The starting design is a 64-residue minibinder that lies against guanylate kinase, touching it mainly through the first and third of its three helices.

Target sequence: MTIVLLGESGCGKSSVTNELCKNYNYEKIVTYTTRLPREGEVNGEDYFFVSDEEFNNLKEQNFFLETATYNNWQYGTPKDQFSAINDKNQIAILTPSGLRSLCRTRKIFYAFYLNVSFYLNVSRRERLIRILKRGDDIEESYRRNLSDVGMFDGIEKEVDYTINVESKNVQEIAKQISDYVNRIRRTYFGE

Starting binder sequence: MTKAQLVRPMEKRAEIPKDAIDDPEVRRLYNEFMKAVNEDKSADEIAKAFRRVLKKAKEVYAAQ

Computed backbone of the complex, before any changes:
């Protein structure tokens, strides 16, 4: 089953994804990037690190569900990692545009393997506070928050679930997602 | 979880574009699933209809 996380910068998408992968046996959809790996990053786990040429070739082949550019580095979500026959839960972080693209490009049996989407709802003020507490690059984080303006308008009508994440830690959010996913699997997949 | 929360993902799936299903039997079972959702059947009845679609879609499309 495919789980999609959505939310503005600073909502905790990456931390919740890592928690679900580490402690709930979820399989992450691995993004492609043209930036060089940082210390401790592993190719095929954190990202697929590719050259600009490789990225542009894949882009020309319509390989990506969505792409973005940040600080002259490219990022792309691969279409081919989404599998309907995998017994593991797959998890991807998408924009609202990426969610729409997933719904249009999947084959019919992928449509029946239920993609379940979660919007992590938090105020802009609280998102900025979380970024500051983590020690993230403040200028980078502020620019990403500005680029999100208007992107998530109306998203609660497009996603399956909204989780209000204020006053919740990563472990609580991941558990709430897991509980919802397990209920859907028991009800609709007979598990 | 309420019935509404449990059924919400199924309501979204009952709106799949009609050209996304090309097998006649999968289409027939999908129409039964859509009807169960649109008639506000129980979560168990909707789940039964969905599992029939899923089983047939696996049989048809796993061979491709």
């Amino acid at each position: 089953m495919t789980i999609v996380l959505l939310g503005e910068s600073g909502c905790g998408k990456s931390s919740v994804t890592n928690e679900l992968c580490k402690n709930y046996n979820y399989e992450k959809i691995v993004t492609y990037t043209t930036r060089l790996p940082r210390e401790g990053e592993v190719n095929g786990e954190d990202y697929f690190f590719v050259s600009d040429e490789e990225f542009n070739n894949l882009k020309e082949q319509n390989f990506f569900l969505e792409t973005a550019t940040y600080n002259n580095w490219q990022y792309g979500t691969p279409k081919d990692q989404f599998s309907a026959i995998n017994d593991k839960n797959q998890i991807a972080i998408l924009t609202p545009s990426g969610l729409r693209s997933l719904c249009r490009t999947r084959k019919i049996f992928y449509a029946f393997y239920l993609n379940v989407s979660f919007y992590l709802n938090v105020s802009r003020r609280e998102r900025l506070i979380r970024i500051l507490k983590r020690g993230d690059d403040i200028e980078e984080s502020y620019r990403r928050n500005l680029s999100d303006v208007g992107m998530f308008d109306g998203i609660e009508k497009e996603v399956d679930y909204t989780i209000n994440v204020e006053s919740k830690n990563v472990q609580e959010i991941a558990k709430q997602i897991s509980d919802y996913v397990n209920r859907i699997r028991r009800t609709y997949f007979g598990e | 979880m309420t019935k509404a929360q449990l059924v919400r993902p199924m309501e979204k799936r009952a709106e799949i574009p009609k050209d996304a299903i090309d097998d006649p039997e999968v289409r027939r079972l999908y129409n039964e699933f859509m009807k169960a959702v649109n008639e506000d059947k129980s979560a168990d009845e909707i789940a039964k209809a969905f599992r029939r679609v899923l089983k047939k879609a696996k049989e048809v499309y796993a061979a491709q």

The binder's helix 1 runs past target Leu114, Asn115, Asp160 and Tyr161, with binder Arg13 forming a salt bridge to the aspartate. Helix 3 covers a largely hydrophobic stretch of the target that includes Ile108, Phe112, Thr187, Tyr188 and Phe189. All structures and binding effects described here are computed, and none is measured. Each candidate is made from the best design so far, called the baseline, and compared with it. Edits always refer to the binder.

## Candidate 1: position 43

The edit p.Ala43Leu, in helix 3, is predicted to be helpful. Alanine only grazes target Thr187 and Tyr188, whereas leucine rests against Thr187. A larger hydrophobic side chain plausibly suits this spot, even though binder Leu6 and Phe50 give up some packing elsewhere. The edit is carried forward.

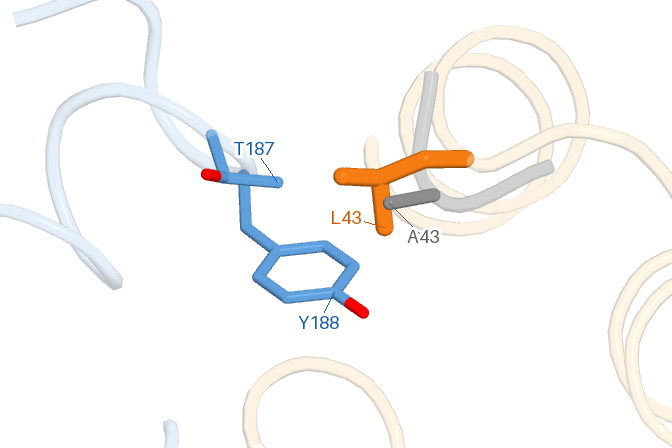
The p.Ala43Leu site, with the old side chain in gray, the new one in orange, and target Thr187 and Tyr188 in blue. In every panel, a dashed line is a polar contact in that particular model; only those that persist from model to model count as bonds in the text.

## Candidate 2: position 12

In helix 1, p.Lys12Glu is predicted to be severely damaging. The lysine hydrogen-bonds to target Asn115 and forms a salt bridge with target Asp160. With glutamate, the binder has no reliable placement. A likely reason is that reversing the charge turns attraction to the aspartate into repulsion. The lysine stays.

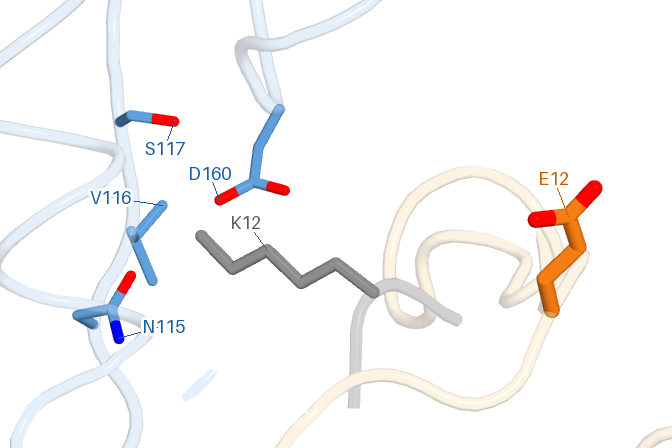
The p.Lys12Glu variant laid onto the baseline pose, near target Asn115 and Asp160.

## Candidate 3: position 9

With p.Pro9Leu, the design is predicted to bind far worse. This helix 1 proline sits against target Asp160 and Tyr161. The leucine variant yields no trustworthy pose, so there are no new contacts to explain the loss, and the baseline is unchanged.

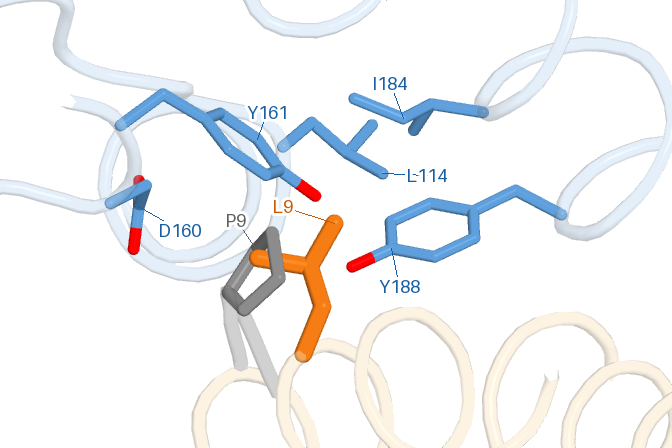
The p.Pro9Leu site with target Leu114, Asp160, Tyr161, Ile184 and Tyr188.

## Candidate 4: positions 13, 47 and 50

Together, p.Arg13Lys, p.Ala47Arg and p.Phe50Glu are predicted to diminish binding sharply. In the baseline, binder Arg13 hydrogen-bonds to the target backbone at Ala111 and Tyr113, while Ala47 and Phe50 of helix 3 cover target Thr187, Tyr188 and Phe189. The variant cannot be placed with confidence and is dropped. Burying new charges against aromatic rings may be costly, and lysine cannot reproduce all of arginine's hydrogen bonds, but these effects cannot be separated.

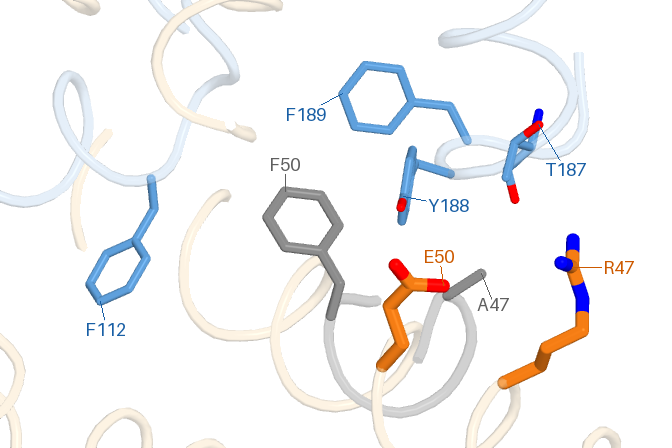
The edits p.Ala47Arg and p.Phe50Glu laid onto the baseline pose, beside target Phe112, Thr187, Tyr188 and Phe189.

## Candidate 5: positions 9, 20 and 50

The combination of p.Pro9Phe, p.Ala20Glu and p.Phe50His is predicted to be very harmful. Phenylalanine reaches target Val116, Ile184 and Tyr188, and glutamate meets target Lys107. Histidine hydrogen-bonds to target Tyr188 but lacks the old contact with Phe189.

The pose also shifts, and binder Gln5 and Leu6 lose their backbone hydrogen bonds to target Tyr161 and Tyr188. The new contacts may come at the expense of the overall fit, though no single edit can be blamed. None is kept.

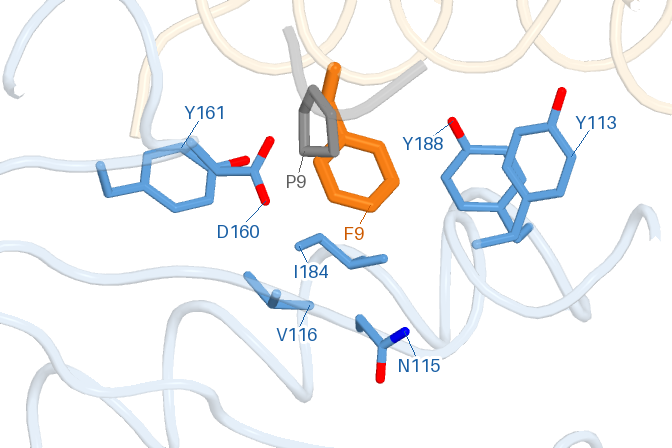
The p.Pro9Phe site, with target residues including Val116, Asp160, Ile184 and Tyr188.

## Candidate 6: position 43

The edit p.Leu43Ile is predicted to be harmless but brings no gain, so leucine remains. Isoleucine only brushes target Thr187 and Tyr188, much as alanine does, yet it matches leucine. This suggests that the benefit at position 43 owes more to hydrophobic bulk than to one particular contact.

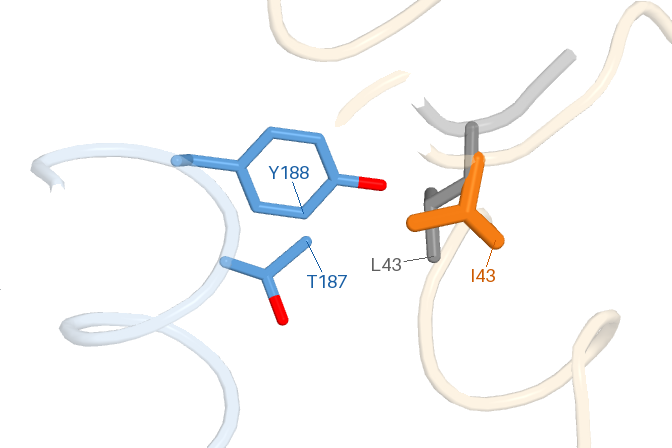
The p.Leu43Ile site beside target Thr187 and Tyr188.

## Candidate 7: positions 17, 20 and 21

Around the end of helix 1, p.Pro17Met, p.Ala20Glu and p.Ile21Val are together predicted to boost binding. Proline has no lasting target contact, but methionine reaches target Phe112. Glutamate, replacing an alanine that hardly meets the target, lies against its Lys107 and Ile108 and forms a salt bridge with the lysine. In the following loop, the smaller valine gives up isoleucine's contact with target Phe112.

Binder Arg13 also gains a salt bridge to target Asp160 and a hydrogen bond to the backbone of target Asn115. Added packing and the removal of a helical proline could both contribute, but the credit belongs to the group. All three edits enter the baseline.

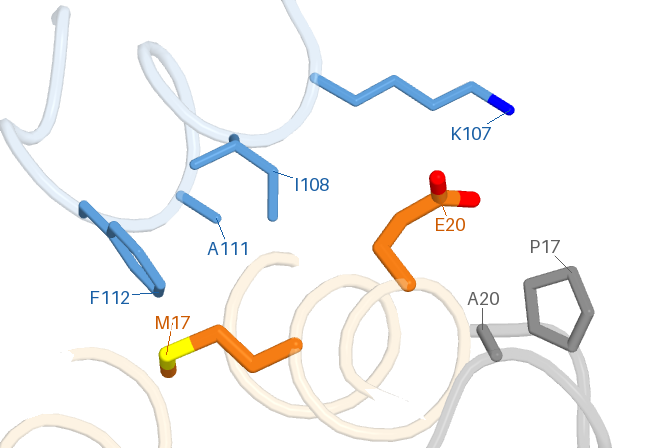
The edits p.Ala20Glu and p.Pro17Met near target Lys107, Ile108 and Phe112, with the old binder laid onto the new pose.

## Candidate 8: position 5

Early in helix 1, p.Gln5Tyr is predicted to diminish binding. The backbone hydrogen bond to target Tyr161 survives, and the ring adds contact with target Tyr180. In helix 3, however, binder Arg51 loses its packing against target Phe189, as do binder Lys58 and Tyr61 against target Phe112. Those losses may outweigh the local gain. Glutamine is retained.

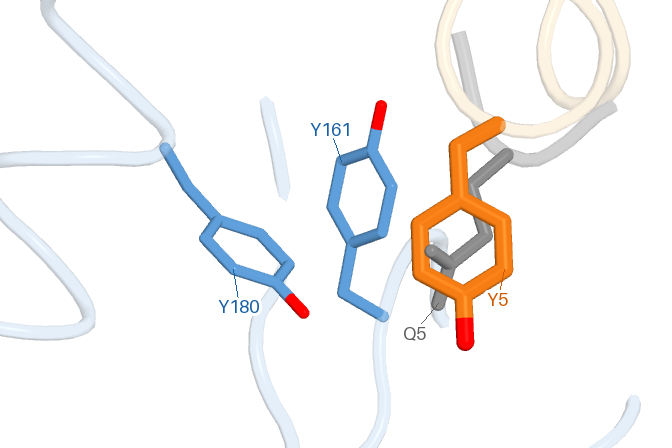
The p.Gln5Tyr site next to target Tyr161 and Tyr180.

## Candidate 9: position 9

The p.Pro9Arg candidate is predicted to bind much worse and is set aside. Arginine forms a salt bridge with target Asp160 and touches Ile184, but loses proline's contact with target Tyr161. Binder Met1 and Leu6 also come away from target Arg183. The salt bridge may not repay the cost of fitting a long, charged side chain into a partly hydrophobic site.

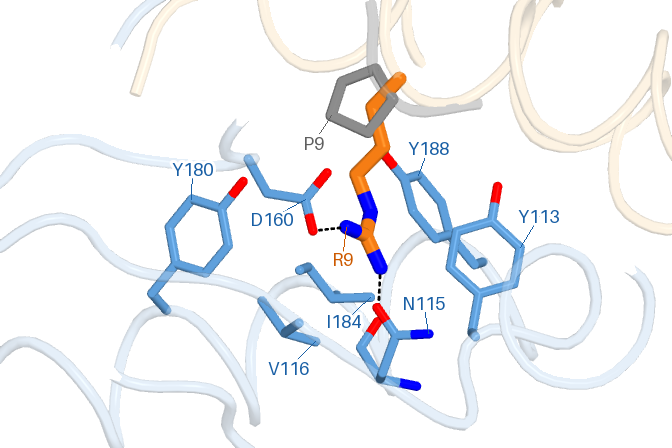
The p.Pro9Arg site, with target residues including Asp160, Ile184 and Tyr188.

## Candidate 10: position 20

The edit p.Glu20Ile is predicted to be tolerated, with essentially no change. Isoleucine keeps the packing against target Lys107 and Ile108 but cannot form the salt bridge. That charge pair therefore seems dispensable, or replaceable by hydrophobic contact. The baseline keeps glutamate.

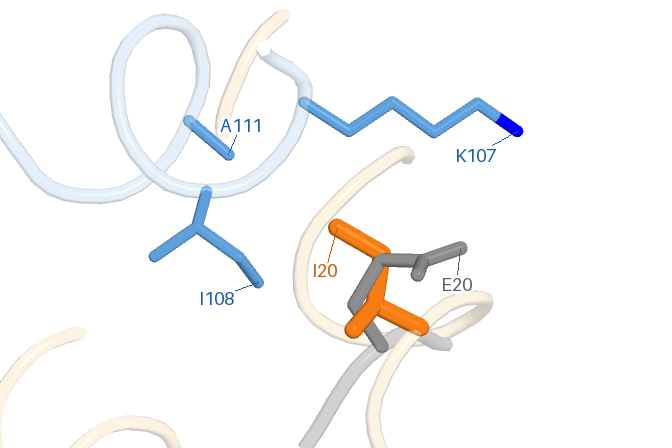
The p.Glu20Ile site with target Lys107, Ile108 and Ala111.

## Candidate 11: position 5

Introducing p.Gln5Trp is predicted to be highly damaging. Tryptophan preserves the backbone hydrogen bond to target Tyr161 and adds packing against that residue, so the contacts do not explain the result. With tyrosine also faring poorly, large aromatic rings appear ill suited here. The edit is discarded.

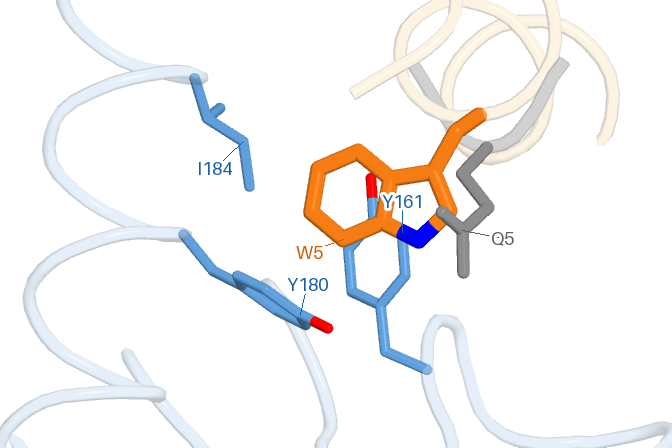
The p.Gln5Trp site near target Tyr161, Tyr180 and Ile184.

## Candidate 12: position 13

In helix 1, p.Arg13Pro is predicted to diminish binding greatly. The baseline arginine lies against target Tyr110 and Ala111, hydrogen-bonds to that tyrosine and the backbone of target Asn115, and pairs with target Asp160. Proline can supply none of these polar bonds and may also distort the helix. No dependable pose emerges, and arginine stays.

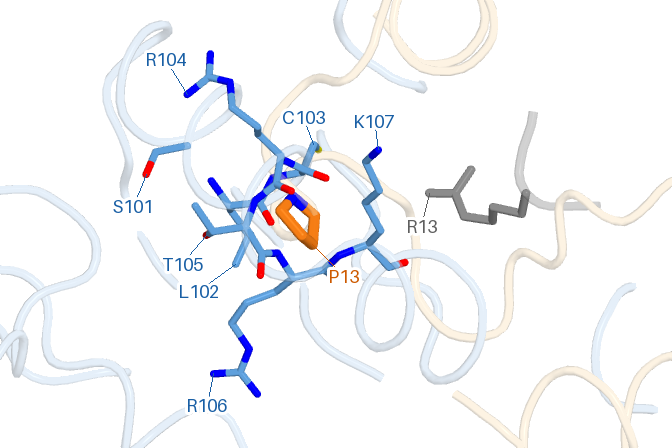
The p.Arg13Pro variant laid onto the baseline pose, with target Ser101 through Lys107.

## Candidate 13: positions 1, 13 and 47

Carrying p.Met1Ile, p.Arg13Val and p.Ala47Thr, the design is predicted to bind far worse. At the binder's N terminus, isoleucine holds target Tyr180 and Arg183 but loses Tyr161. Threonine touches target Thr187, as alanine does. Valine makes no persistent target contact, and binder Met17 and Leu54 lose target Phe112. The missing arginine network is the likeliest cause, although this candidate does not isolate it. The baseline stands.

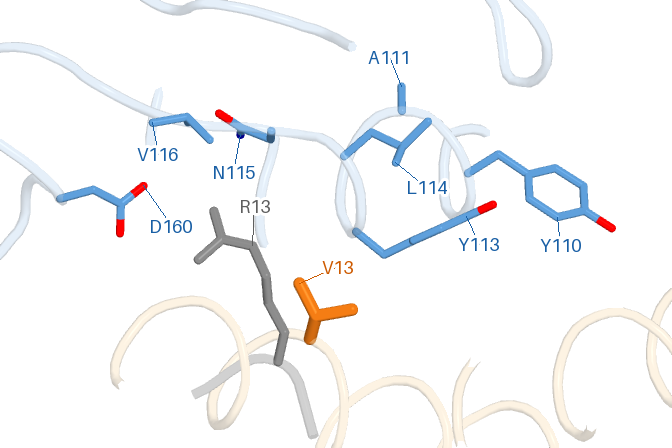
The p.Arg13Val site, with target residues including Tyr110, Ala111, Asn115 and Asp160.

## Candidate 14: position 6

The helix 1 edit p.Leu6Tyr is predicted to be neutral. Tyrosine stays against target Arg183 but loses leucine's packing and backbone hydrogen bond with target Tyr188. Binder Leu54 picks up contact with that same residue, perhaps compensating. Leucine is kept.

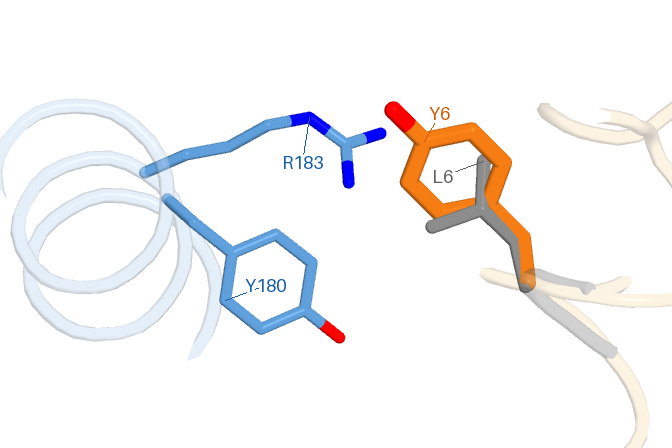
The p.Leu6Tyr site by target Tyr180 and Arg183, with the old binder laid onto the new pose.

## Candidate 15: position 9

On the present baseline, p.Pro9Leu is predicted to be advantageous. Leucine keeps proline's contacts with target Asp160 and Tyr161 and extends to target Leu114 and Ile184. Binder Met1 and Leu6 also gain contact with that isoleucine. Leucine plausibly fills hydrophobic space that proline cannot reach, and the edit is carried forward.

The same edit is predicted to be very harmful in candidate 3. The two backgrounds differ only at binder positions 17, 20 and 21, so those edits may seat helix 1 in a way that accommodates leucine. An edit's value can depend on the sequence around it.

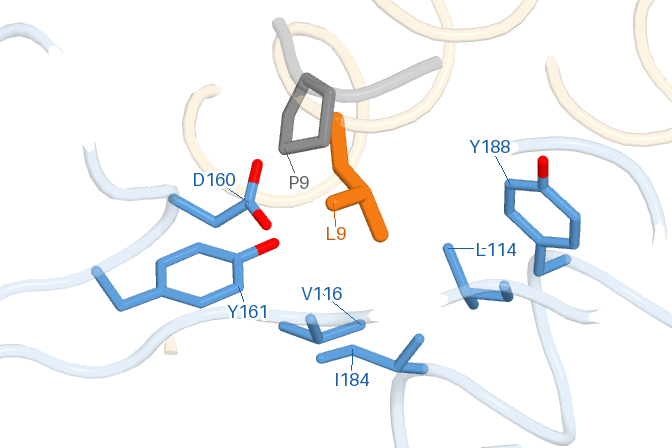
The p.Pro9Leu site among target Leu114, Val116, Asp160, Tyr161, Ile184 and Tyr188.

## Candidate 16: positions 6, 57 and 61

As a set, p.Leu6Glu, p.Ala57Gln and p.Tyr61Leu are predicted to be harmful. Glutamate trades packing against target Arg183 for a salt bridge and adds a hydrogen bond to target Thr187. In helix 3, glutamine only skims target Phe112, where alanine sits closely, and leucine loses tyrosine's contact with target Phe109. Poorer coverage of this aromatic patch may outweigh the new polar bonds, though the individual effects are unresolved. The edits are not adopted.

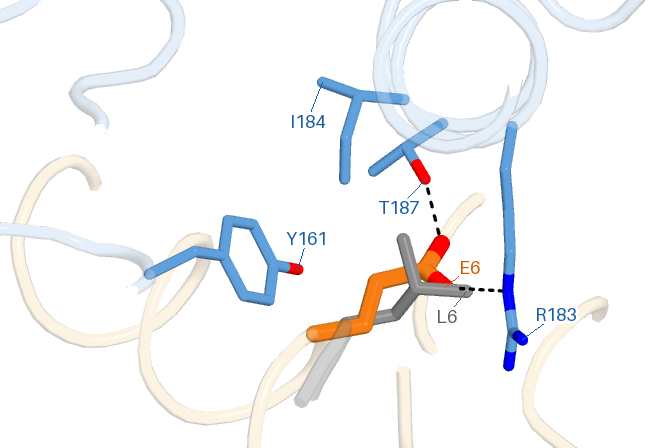
The p.Leu6Glu site with target Tyr161, Arg183, Ile184 and Thr187.

## The resulting design

The best design is candidate 15, which carries p.Pro9Leu, p.Pro17Met, p.Ala20Glu, p.Ile21Val and p.Ala43Leu. It is predicted to bind far better than the starting design, and its interface is modelled with confidence.

Final binder sequence: MTKAQLVRLMEKRAEIMKDEVDDPEVRRLYNEFMKAVNEDKSLDEIAKAFRRVLKKAKEVYAAQ

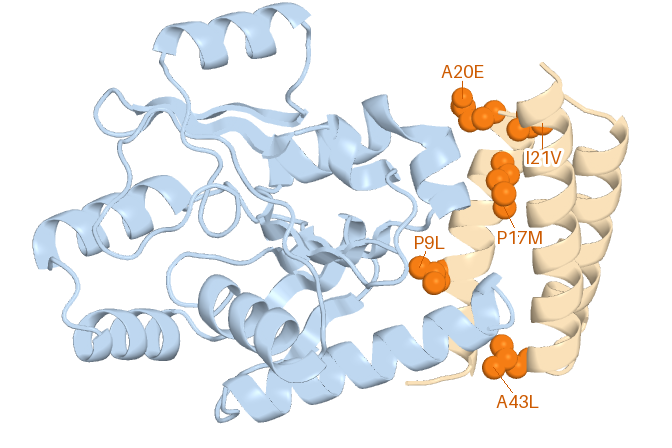
The whole final complex, with the target in pale blue, the binder in pale orange and the side chains that differ from the start as orange spheres.

## What this target wants

The predictions favor a polar anchor surrounded by hydrophobic packing. The anchor is binder Arg13, which reaches target Asp160 and the backbone of Asn115. Beside it, at binder position 12, lysine is preferred to glutamate. Leucine is favored at position 9, facing target Leu114 and Ile184, but only in the background containing binder Met17, Glu20 and Val21. That group covers target Lys107, Ile108 and Phe112, and isoleucine serves about as well as glutamate at position 20.

On helix 3, the predictions favor leucine or isoleucine at position 43. They also support keeping binder Ala47, Phe50, Leu54, Ala57 and Tyr61 over the target surface around Phe112, Thr187 and Tyr188, although none of these is tested alone.

The changes to avoid are replacing binder Arg13, reversing the charge at position 12, and placing large aromatics at position 5 or arginine at position 9. More tentatively, the predictions disfavor adding polar or charged side chains to the hydrophobic face of helix 3.